# Tuning a nanobody against an HPt domain

The starting design is a 112-residue nanobody that lies against the helices of its target, an HPt domain-containing protein from Pseudomonadota.

Target sequence: MSAAIDPTESPEWEAARLEWWQQTKGELERLQQAVNGASPGSLKLETIYAPMHDMAGLAGVLGYPLLGKIARGLIETLRKGANPLDERMLTVAKAHLAALVALHAKDVRGEGGPAGVAVIAKLASIHA

Starting nanobody: EVQLVESGGGLVQAGGSLRLSCVASGIDVSKYAIAWYRQPPGNERDWVATIFKIVTDYADSVKGRFTVSRDNAKNTLYLQMNSLEPEDTATYYCWDMRNQIWGQGTLVTVSS

The two are predicted to dock like this:
Amino acid sequence: MSAAIDPTESPEWEAARLEWWQQTKGELERLQQAVNGASPGSLKLETIYAPMHDMAGLAGVLGYPLLGKIARGLIETLRKGANPLDERMLTVAKAHLAALVALHAKDVRGEGGPAGVAVIAKLASIHA
Amino acid sequence: EVQLVESGGGLVQAGGSLRLSCVASGIDVSKYAIAWYRQPPGNERDWVATIFKIVTDYADSVKGRFTVSRDNAKNTLYLQMNSLEPEDTATYYCWDMRNQIWGQGTLVTVSS
């Protein structure tokens, strides 16, 4: 049993986590709507890049490494594809954002256990 | 007003080490998430590492080679880079979560 100090129990960490969590909800919903409404050639990478970039840099230290990993995976894949996004890259973006929205809605923390492994594997299987 | 100033970049041979500094003013580095990013020549900016309190996280490509740390008395973040590879060549920036402010960057060139 551990009685060691856990930084994720500090008021400052929790306040930062909650603020980020609430802002992220709005960002993910906005991005999902944009991607779902886009046709090939209509959505620029730049629309997705900054929010995913911020999530990739912050999620892990705020207790959500699975979300961070998915955001990094999306950026890595889209960076190699067409800009504006073609049909293949829109499919990739839709899948990653659907996963991020679902995991956010359920407050999935950490690596997500077996479900997290399954999500990562599924997203990897759609890689162009 | 918040300001971040990176320094410590330079030319280093592959396999070498380098320590970057990010001096902050207008923000307490002990209370906010601060991150290191890098922009390789001709490429987009990539996340490298983040520190928030004592919690750290690293991009897979740098795990085991790079260490982020903080000196609260000097309000400074460090990035210790070991076992450098030519692919680590980039301008390195620090970024602060609270104000979403970037520093001006410090160039690291790793020669083969």
């Amino acid at each position: 049993m551990s009685a060691a100090i856990d930084p994720t129990e500090s008021p400052e960490w929790e306040a930062a986590r909650l603020e980020w969590w609430q802002q992220t909800k709005g960002e993910l919903e906005r991005l999902q709507q944009a991607v779902n409404g886009a046709s090939p050639g209509s959505l620029k990478l730049e629309t997705i890049y900054a929010p995913m970039h911020d999530m990739a840099g912050l999620a892990g230290v705020l207790g959500y490494p699975l979300l961070g990993k998915i955001a990094r995976g999306l950026i890595e894949t889209l960076r190699k594809g067409a800009n504006p996004l073609d049909e293949r890259m829109l499919t990739v973006a839709k899948a990653h954002l659907a996963a991020l929205v679902a995991l956010h809605a359920k407050d999935v923390r950490g690596e997500g256990g077996p479900a997290g492994v399954a999500v990562i594997a599924k997203l990897a299987s759609i890689h162009a | 007003e918040v300001q971040l100033v990176e320094s410590g970049g330079g030319l280093v041979q592959a396999g070498g080490s380098l320590r970057l500094s990010c001096v902050a003013s207008g923000i307490d580095v002990s209370k906010y998430a601060i991150a290191w990013y890098r922009q390789p020549p001709g490429n987009e900016r990539d996340w490298v590492a983040t520190i928030f309190k004592i919690v750290t996280d690293y991009a897979d490509s740098v795990k085991g080679r790079f260490t982020v740390s903080r000196d609260n008395a000097k309000n400074t973040l460090y990035l210790q880079m070991n076992s450098l590879e030519p692919e680590d060549t980039a301008t390195y920036y620090c970024w602060d979560m609270r104000n979403q402010i970037w520093g001006q960057g410090t160039l690291v060139t790793v020669s083969s």

All structures and outcomes here are computed rather than measured, so real binding may differ. Numbering is sequential along each chain, not an antibody scheme, and residues belong to the binder unless marked as the target's.

The framework supplies much of the interface. Tyr37 and Trp102 rest on target His53, Trp47 covers target Ala56, Gly57 and Arg72, and Asp46 forms a salt bridge with target Arg79. In the CDR2 loop, Phe52 meets a nonpolar patch of target Trp13, Ala16, Val61 and Leu62. In CDR3, Trp95 and Met97 lean on target Leu58. This design is the current lead as the trials begin.

## Trial 1

What is the expected affinity change with tyrosine in place of Thr50 and isoleucine in place of Thr56?

Result: A large predicted decrease. In CDR2, Thr50 hydrogen-bonds to the backbone of target Gly57 and rests against target Val61, which Thr56 only grazes. The variant cannot be placed reliably on the target. Tyrosine may be too bulky here, though neither substitution is isolated.

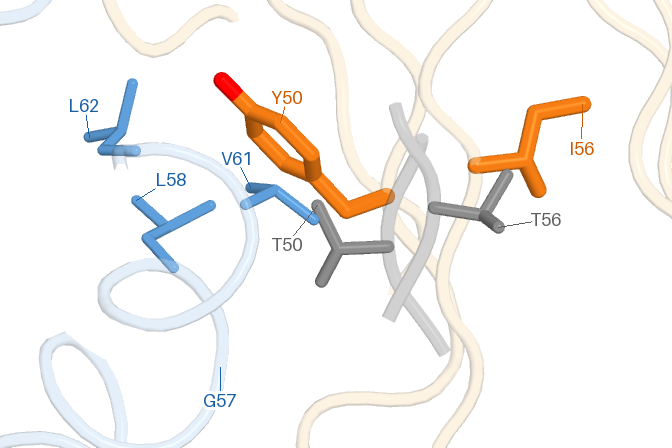
Tyrosine in place of Thr50 and isoleucine in place of Thr56, with old side chains gray, new ones orange, and target Gly57, Leu58, Val61 and Leu62 blue. Here and below, any dashes link polar atoms that lie close in one sampled model; the text counts only contacts that most of the models share.

## Trial 2

With tryptophan in place of Phe52 and glycine in place of Val55, does the binder attach better?

Result: No, it is predicted to attach far less well. Phe52 normally sits on the nonpolar patch, with its CDR2 neighbour Val55 against target Pro7 and Val61. No dependable pose emerges for the variant. A larger ring may crowd the patch, or glycine may loosen the loop.

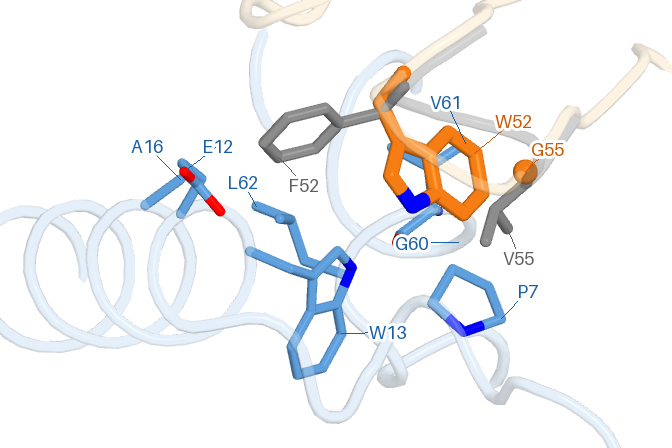
Tryptophan in place of Phe52 and glycine in place of Val55, laid onto the earlier pose beside target Pro7, Trp13 and Val61.

## Trial 3

Does alanine in place of Val55 compromise recognition of the target?

Result: No, predicted recognition is about the same. Alanine keeps the contact with target Val61 and gives up target Pro7, suggesting that this position need not reach the proline. The current lead retains valine.

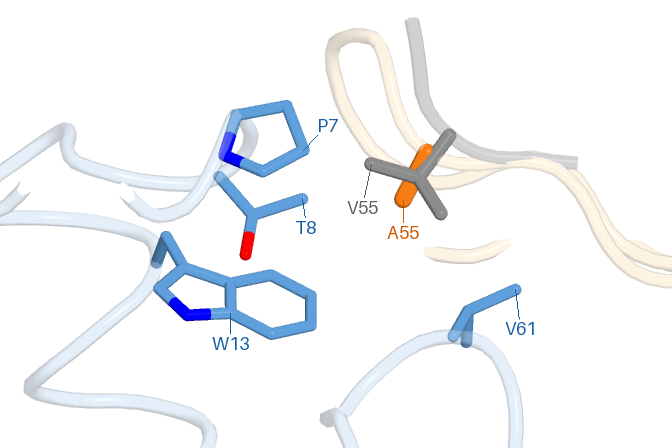
Alanine in place of Val55, with target Pro7 and Val61.

## Trial 4

Is isoleucine in place of Phe52 likely to hurt the interaction?

Result: Yes, it is expected to hurt badly. Without the phenyl ring on the nonpolar patch, the nanobody has no convincing placement. Hydrophobicity alone seems insufficient, and a branched side chain may fit poorly where a flat ring lies comfortably.

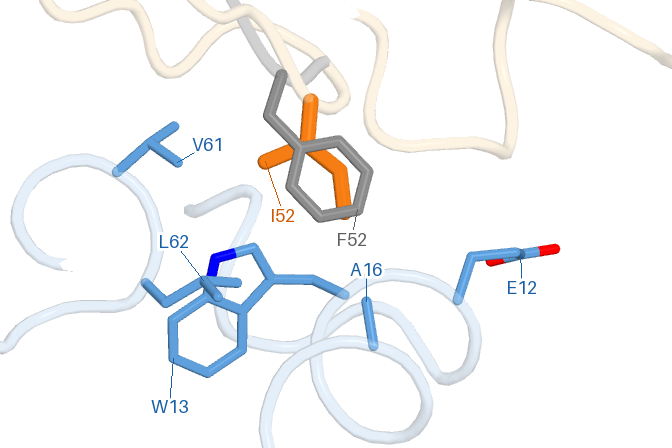
Isoleucine in place of Phe52, with target Trp13, Ala16, Val61 and Leu62.

## Trial 5

How should affinity change with tyrosine in place of Thr56?

Result: It is predicted to decrease. Threonine and tyrosine both merely brush target Val61, so the ring adds no packing. The contacts do not explain the loss.

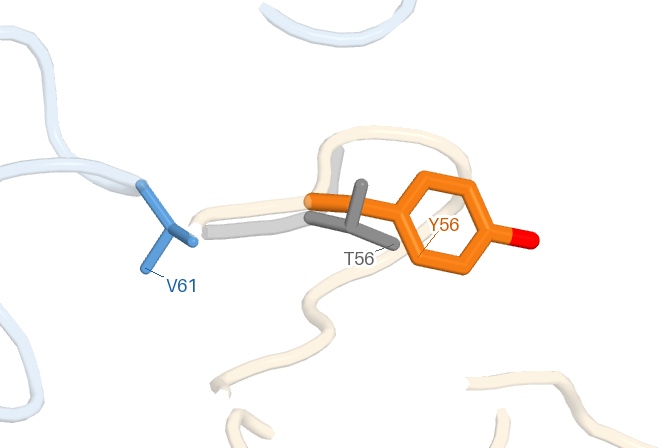
Tyrosine in place of Thr56, with target Val61.

## Trial 6

Would you say the binder attaches better with threonine in place of Phe52 and leucine in place of Ile54?

Result: No, modelled attachment is much weaker. In the current lead, Ile54 touches target Pro7 while Phe52 covers the nonpolar patch. The variant's pose is too uncertain to read. Losing the ring is a plausible cause, given trial 4, but leucine may contribute.

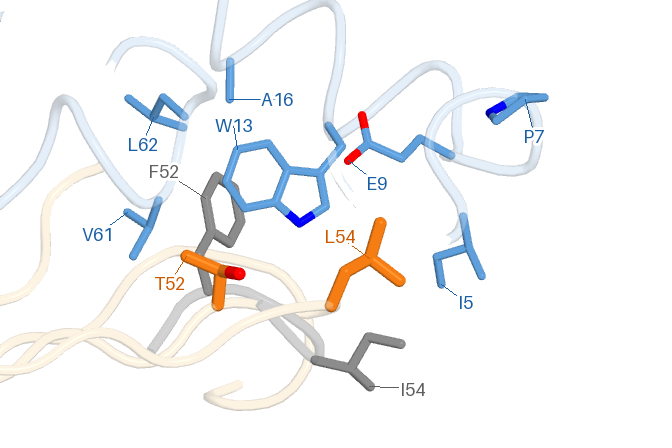
Threonine in place of Phe52 and leucine in place of Ile54, with target Pro7, Trp13 and Val61.

## Trial 7

Do methionine in place of Lys53 and tyrosine in place of Met97 compromise recognition?

Result: No, predicted recognition improves greatly. In CDR2, Lys53 only skims the target, whereas Met53 settles against target Glu12 and Trp13. In CDR3, Met97 touches target Trp20 and Leu58, whereas Tyr97 lies along target Asp54, Gly57 and Leu58. Glycine leaves a helix surface open, which may suit a flat ring.

Nearby, Trp95 moves from target Leu58 to target His53 and Gln100 gains a hydrogen bond to target Asp54, while Glu44 and Arg45 let go of target Tyr49. The substitutions share the credit, and both enter the current lead.

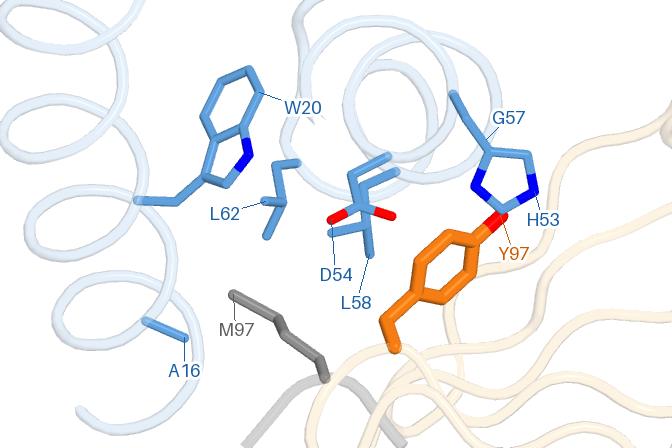
Tyrosine in place of Met97, with target Trp20, Asp54, Gly57 and Leu58.

## Trial 8

Are asparagine in place of Thr56 and glycine in place of Tyr97 likely to hurt the interaction?

Result: Yes, the prediction is a weaker interaction. Asn56 grazes target Val61 much as threonine does, but Gly97 keeps only a faint touch on target Leu58. Trp95 shifts toward the vacated surface, and Tyr37 loses its hydrogen bond to target His53. The missing ring seems the likelier cause.

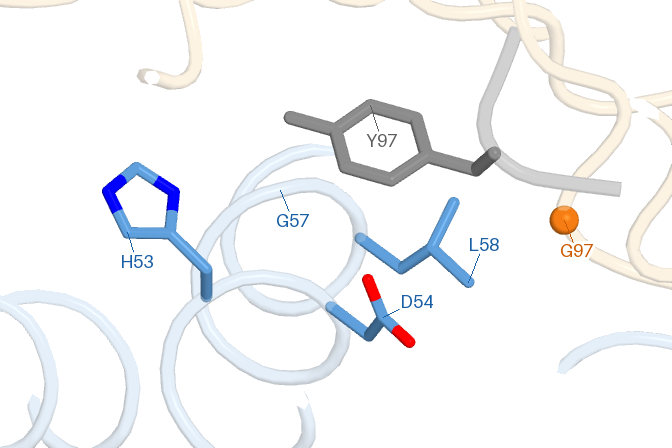
Glycine in place of Tyr97, with target Asp54, Gly57 and Leu58.

## Trial 9

What affinity change would you expect from threonine in place of Asp57 and tryptophan in place of Tyr97?

Result: A large computed decrease. In CDR2, Thr57 keeps aspartate's contact with target Gly60 and adds target Val61. Trp97 lies on target Trp20 and Leu58, leaving target Asp54 and Gly57, and hydrogen bonds from Tyr37 and Gln100 disappear. The larger ring may fit tyrosine's site poorly, although losing aspartate could also matter.

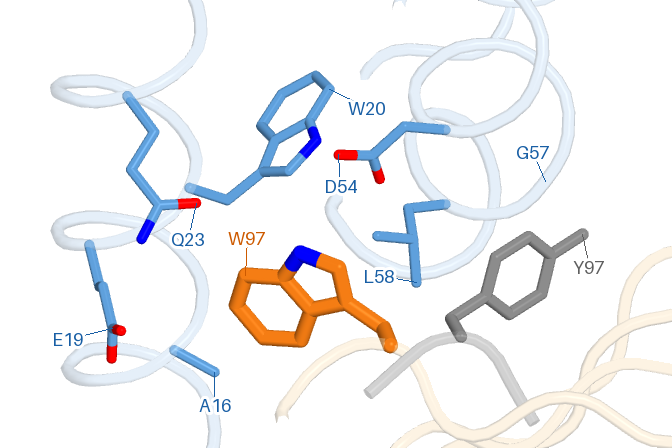
Tryptophan in place of Tyr97, with target Trp20, Asp54, Gly57 and Leu58.

## Trial 10

With alanine in place of Met53 and threonine in place of Asp57, does the binder attach better than before?

Result: No, it is predicted to attach less well. Alanine loses methionine's hold on target Glu12 and Trp13, while Thr57 again adds target Val61. The cost could come from the lost packing, the lost negative charge, or both.

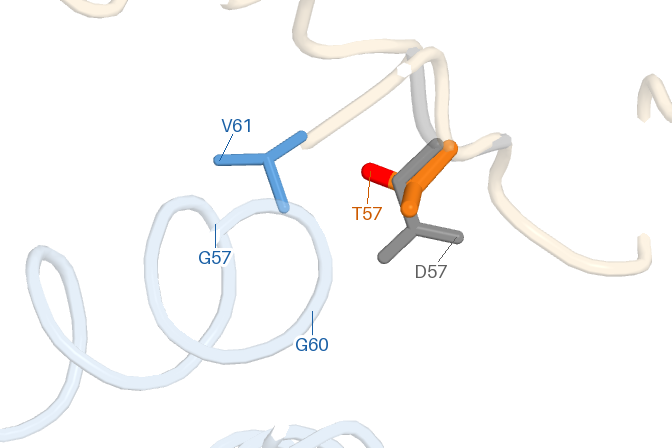
Threonine in place of Asp57, with target Gly57, Gly60 and Val61.

## Trial 11

Is recognition compromised by leucine in place of Thr56 and lysine in place of Asp57?

Result: Yes, severely, according to the prediction. The original residues sit by target Val61 and Gly60, and the variant finds no trustworthy pose. Added bulk or the reversed charge may disturb this end of CDR2.

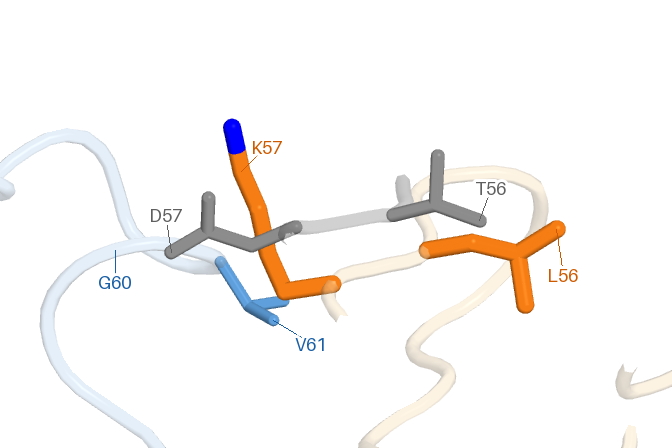
Leucine in place of Thr56 and lysine in place of Asp57, with target Gly60 and Val61.

## Trial 12

Could you say whether isoleucine in place of Val29 is likely to hurt the interaction?

Result: No, it is predicted to help. Neither side chain at this CDR1 position makes lasting contact with the target. However, Tyr32 now reaches target Ala16 and Leu58, and Arg98 forms a salt bridge with target Glu19. The extra methyl group may act indirectly by adjusting how the loops sit. Ile29 joins the current lead.

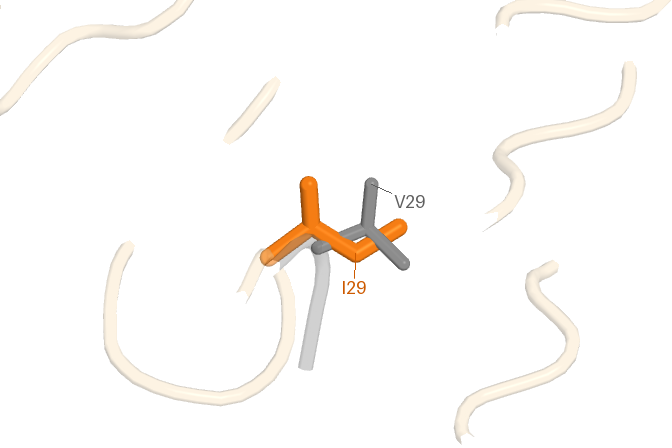
Isoleucine in place of Val29, with no target residue close enough to be drawn.

## Trial 13

What happens to expected affinity with threonine in place of Asp57 and glutamate in place of Arg98?

Result: Predicted affinity falls sharply. Glu98 in CDR3 loses the salt bridge to target Glu19, and Tyr32 loses its new contacts, even as Thr57 sits more closely on target Gly60 and Val61. Repulsion between the glutamates is plausible, but Thr57 also appears in earlier weakened variants.

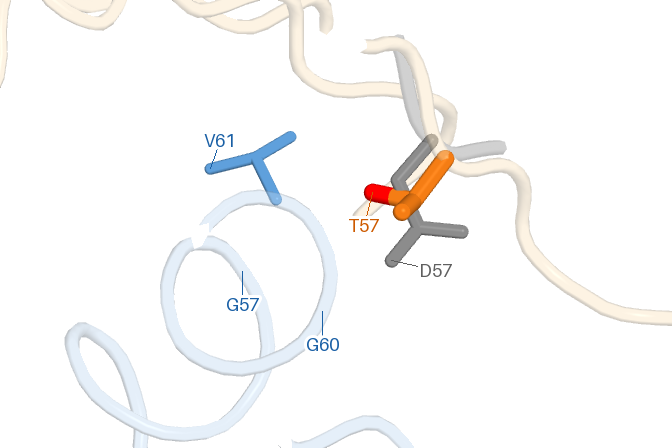
Threonine in place of Asp57, with target Gly60 and Val61.

## Trial 14

Does the binder attach better with glycine in place of Ile54 and lysine in place of Arg98?

Result: Yes, it is predicted to attach better. The contacts do not explain why: Gly54 scarcely reaches target Pro7, Lys98 does not keep the salt bridge, and Tyr32 leaves target Ala16 and Leu58. Glycine might ease the CDR2 turn, while lysine preserves the positive charge. Both substitutions pass into the current lead.

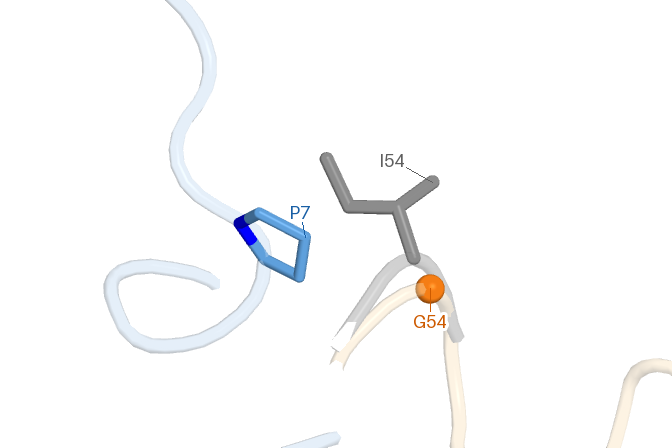
Glycine in place of Ile54, with target Pro7.

## Trial 15

Does alanine in place of Phe52 compromise recognition of the target?

Result: Yes, modelled recognition is weaker. Alanine retains target Val61 but cannot reach target Trp13, Ala16 or Leu62. Met53 shifts from target Glu12 to target Ala16, perhaps partly filling the gap, and Trp102 leaves target His53. A methyl group appears too small to cover the patch.

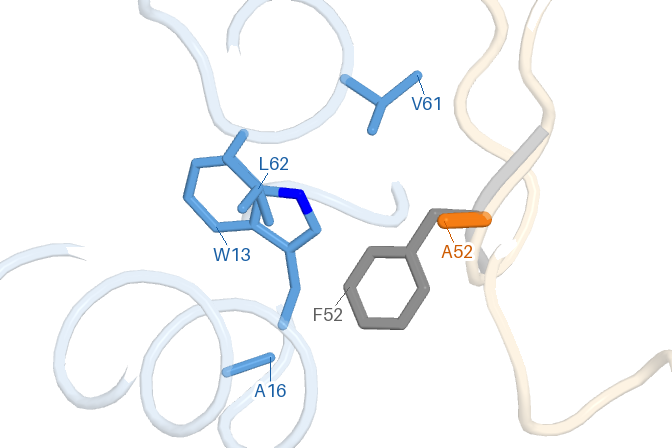
Alanine in place of Phe52, with target Trp13, Ala16, Val61 and Leu62.

## Trial 16

Would asparagine in place of Phe52 and serine in place of Asp57 hurt the interaction?

Result: Yes, a large loss is expected. Ser57 touches target Gly60 as aspartate does, but Asn52 holds only target Val61. A polar amide is probably a poor match for the nonpolar patch, though serine's share is unknown.

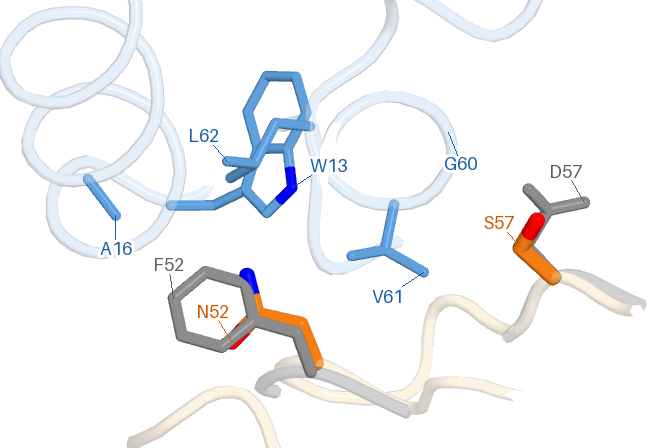
Asparagine in place of Phe52 and serine in place of Asp57, with target Trp13, Gly60 and Val61.

## Trial 17

What is the expected affinity change with arginine in place of Gly54 and glutamate in place of Tyr97?

Result: A steep predicted decrease. Arg54 finds no stable partner, and Glu97 keeps only target Leu58. Glu44 and Arg45 also lose their contacts with target Arg79. Exchanging a ring for a negative charge near target Asp54 may be unfavorable, but arginine could also strain the CDR2 turn.

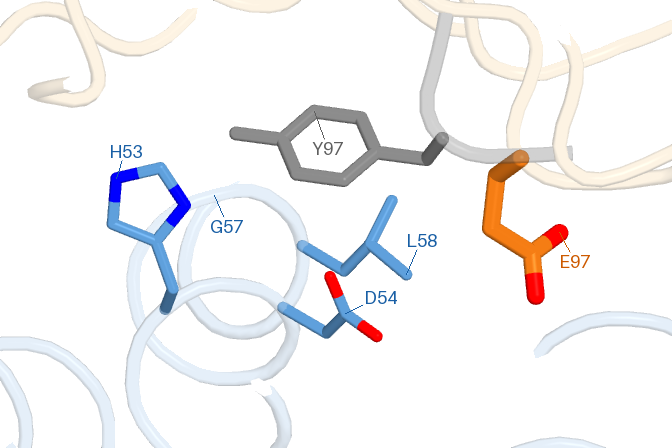
Glutamate in place of Tyr97, with target Asp54, Gly57 and Leu58.

## Trial 18

With serine in place of Thr50 and histidine in place of Asp57, is attachment better than before?

Result: No, computed attachment is far poorer. Serine preserves the hydrogen bond to the backbone of target Gly57 but, lacking threonine's methyl group, loses target Val61. His57 keeps target Gly60 and adds target Pro65. Either the missing methyl or the replaced aspartate could be responsible.

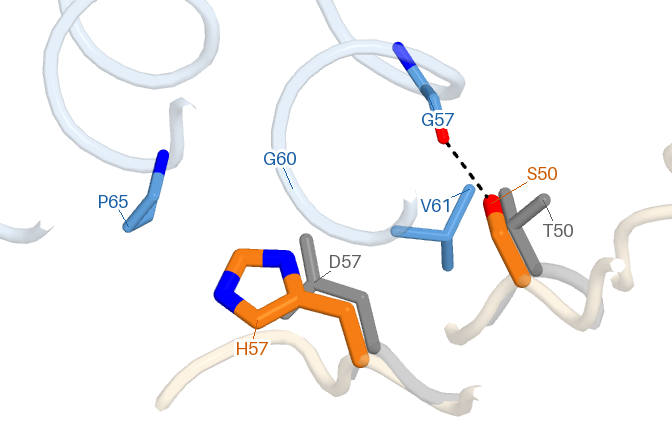
Serine in place of Thr50 and histidine in place of Asp57, with target Gly57, Gly60, Val61 and Pro65.

## Trial 19

Do proline in place of Asp57 and tryptophan in place of Tyr97 compromise recognition?

Result: Yes, predicted recognition suffers greatly. Pro57 adds target Val61, while Trp97 touches target Ala16, Trp20 and Leu58 and hydrogen-bonds to target Asp54. Yet the ring again leaves target Gly57, and Trp95 loses target His53. Proline may distort CDR2, or tryptophan may displace its neighbours. New contacts alone do not ensure a better design.

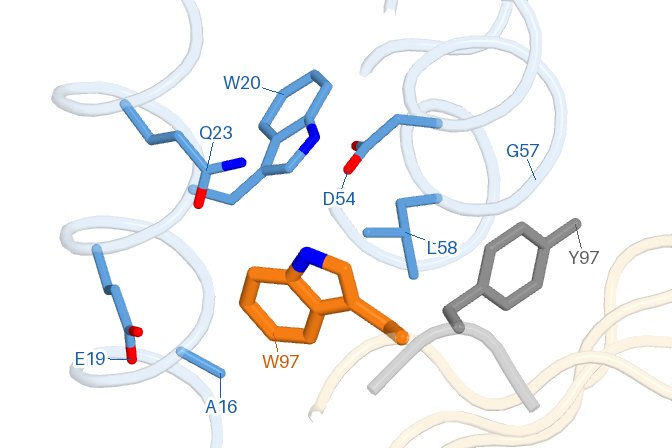
Tryptophan in place of Tyr97, with target Ala16, Trp20, Asp54 and Leu58.

## The resulting design

The best design overall comes from trial 14. It carries isoleucine in place of Val29, methionine in place of Lys53, glycine in place of Ile54, tyrosine in place of Met97 and lysine in place of Arg98. Its interface is modelled with confidence, and it is predicted to bind far better than the start.

Final sequence: EVQLVESGGGLVQAGGSLRLSCVASGIDISKYAIAWYRQPPGNERDWVATIFMGVTDYADSVKGRFTVSRDNAKNTLYLQMNSLEPEDTATYYCWDYKNQIWGQGTLVTVSS

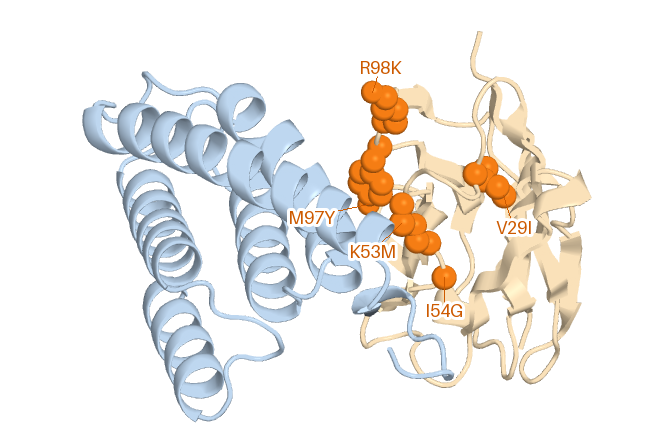
The whole final complex, with the target pale blue, the binder pale orange and side chains that differ from the start as orange spheres.

## What this target wants from a binder

The predictions favor aromatic and nonpolar side chains spread over the target helix that runs through His53, Gly57 and Val61. Binder Tyr37, Trp95 and Trp102 gather around target His53, Trp47 covers target Gly57 and Arg72, and Glu44, Arg45 and Asp46 engage target Arg79. These binder positions are never varied, so their importance is inferred from the structure.

In CDR2, the clearest preference is phenylalanine at 52, where both isoleucine and alanine lower predicted binding on their own. Threonine at 50 offers a hydroxyl for the target backbone and a methyl for target Val61. Position 55 accepts valine or alanine, and position 56 prefers threonine to tyrosine. Every variant that replaces Asp57 fares worse, though always alongside another substitution, so keeping it is the cautious choice.

Flexible, nonpolar methionine at 53 and aromatic tyrosine at 97 are favored as a pair, as are glycine at 54 and lysine at 98. Isoleucine at 29 appears to help from outside the interface. With the caution that paired substitutions require, the predictions discourage polar residues or tryptophan at 52, glycine or tryptophan at 97, and glutamate at 97 or 98, near the target's acidic Asp54 and Glu19.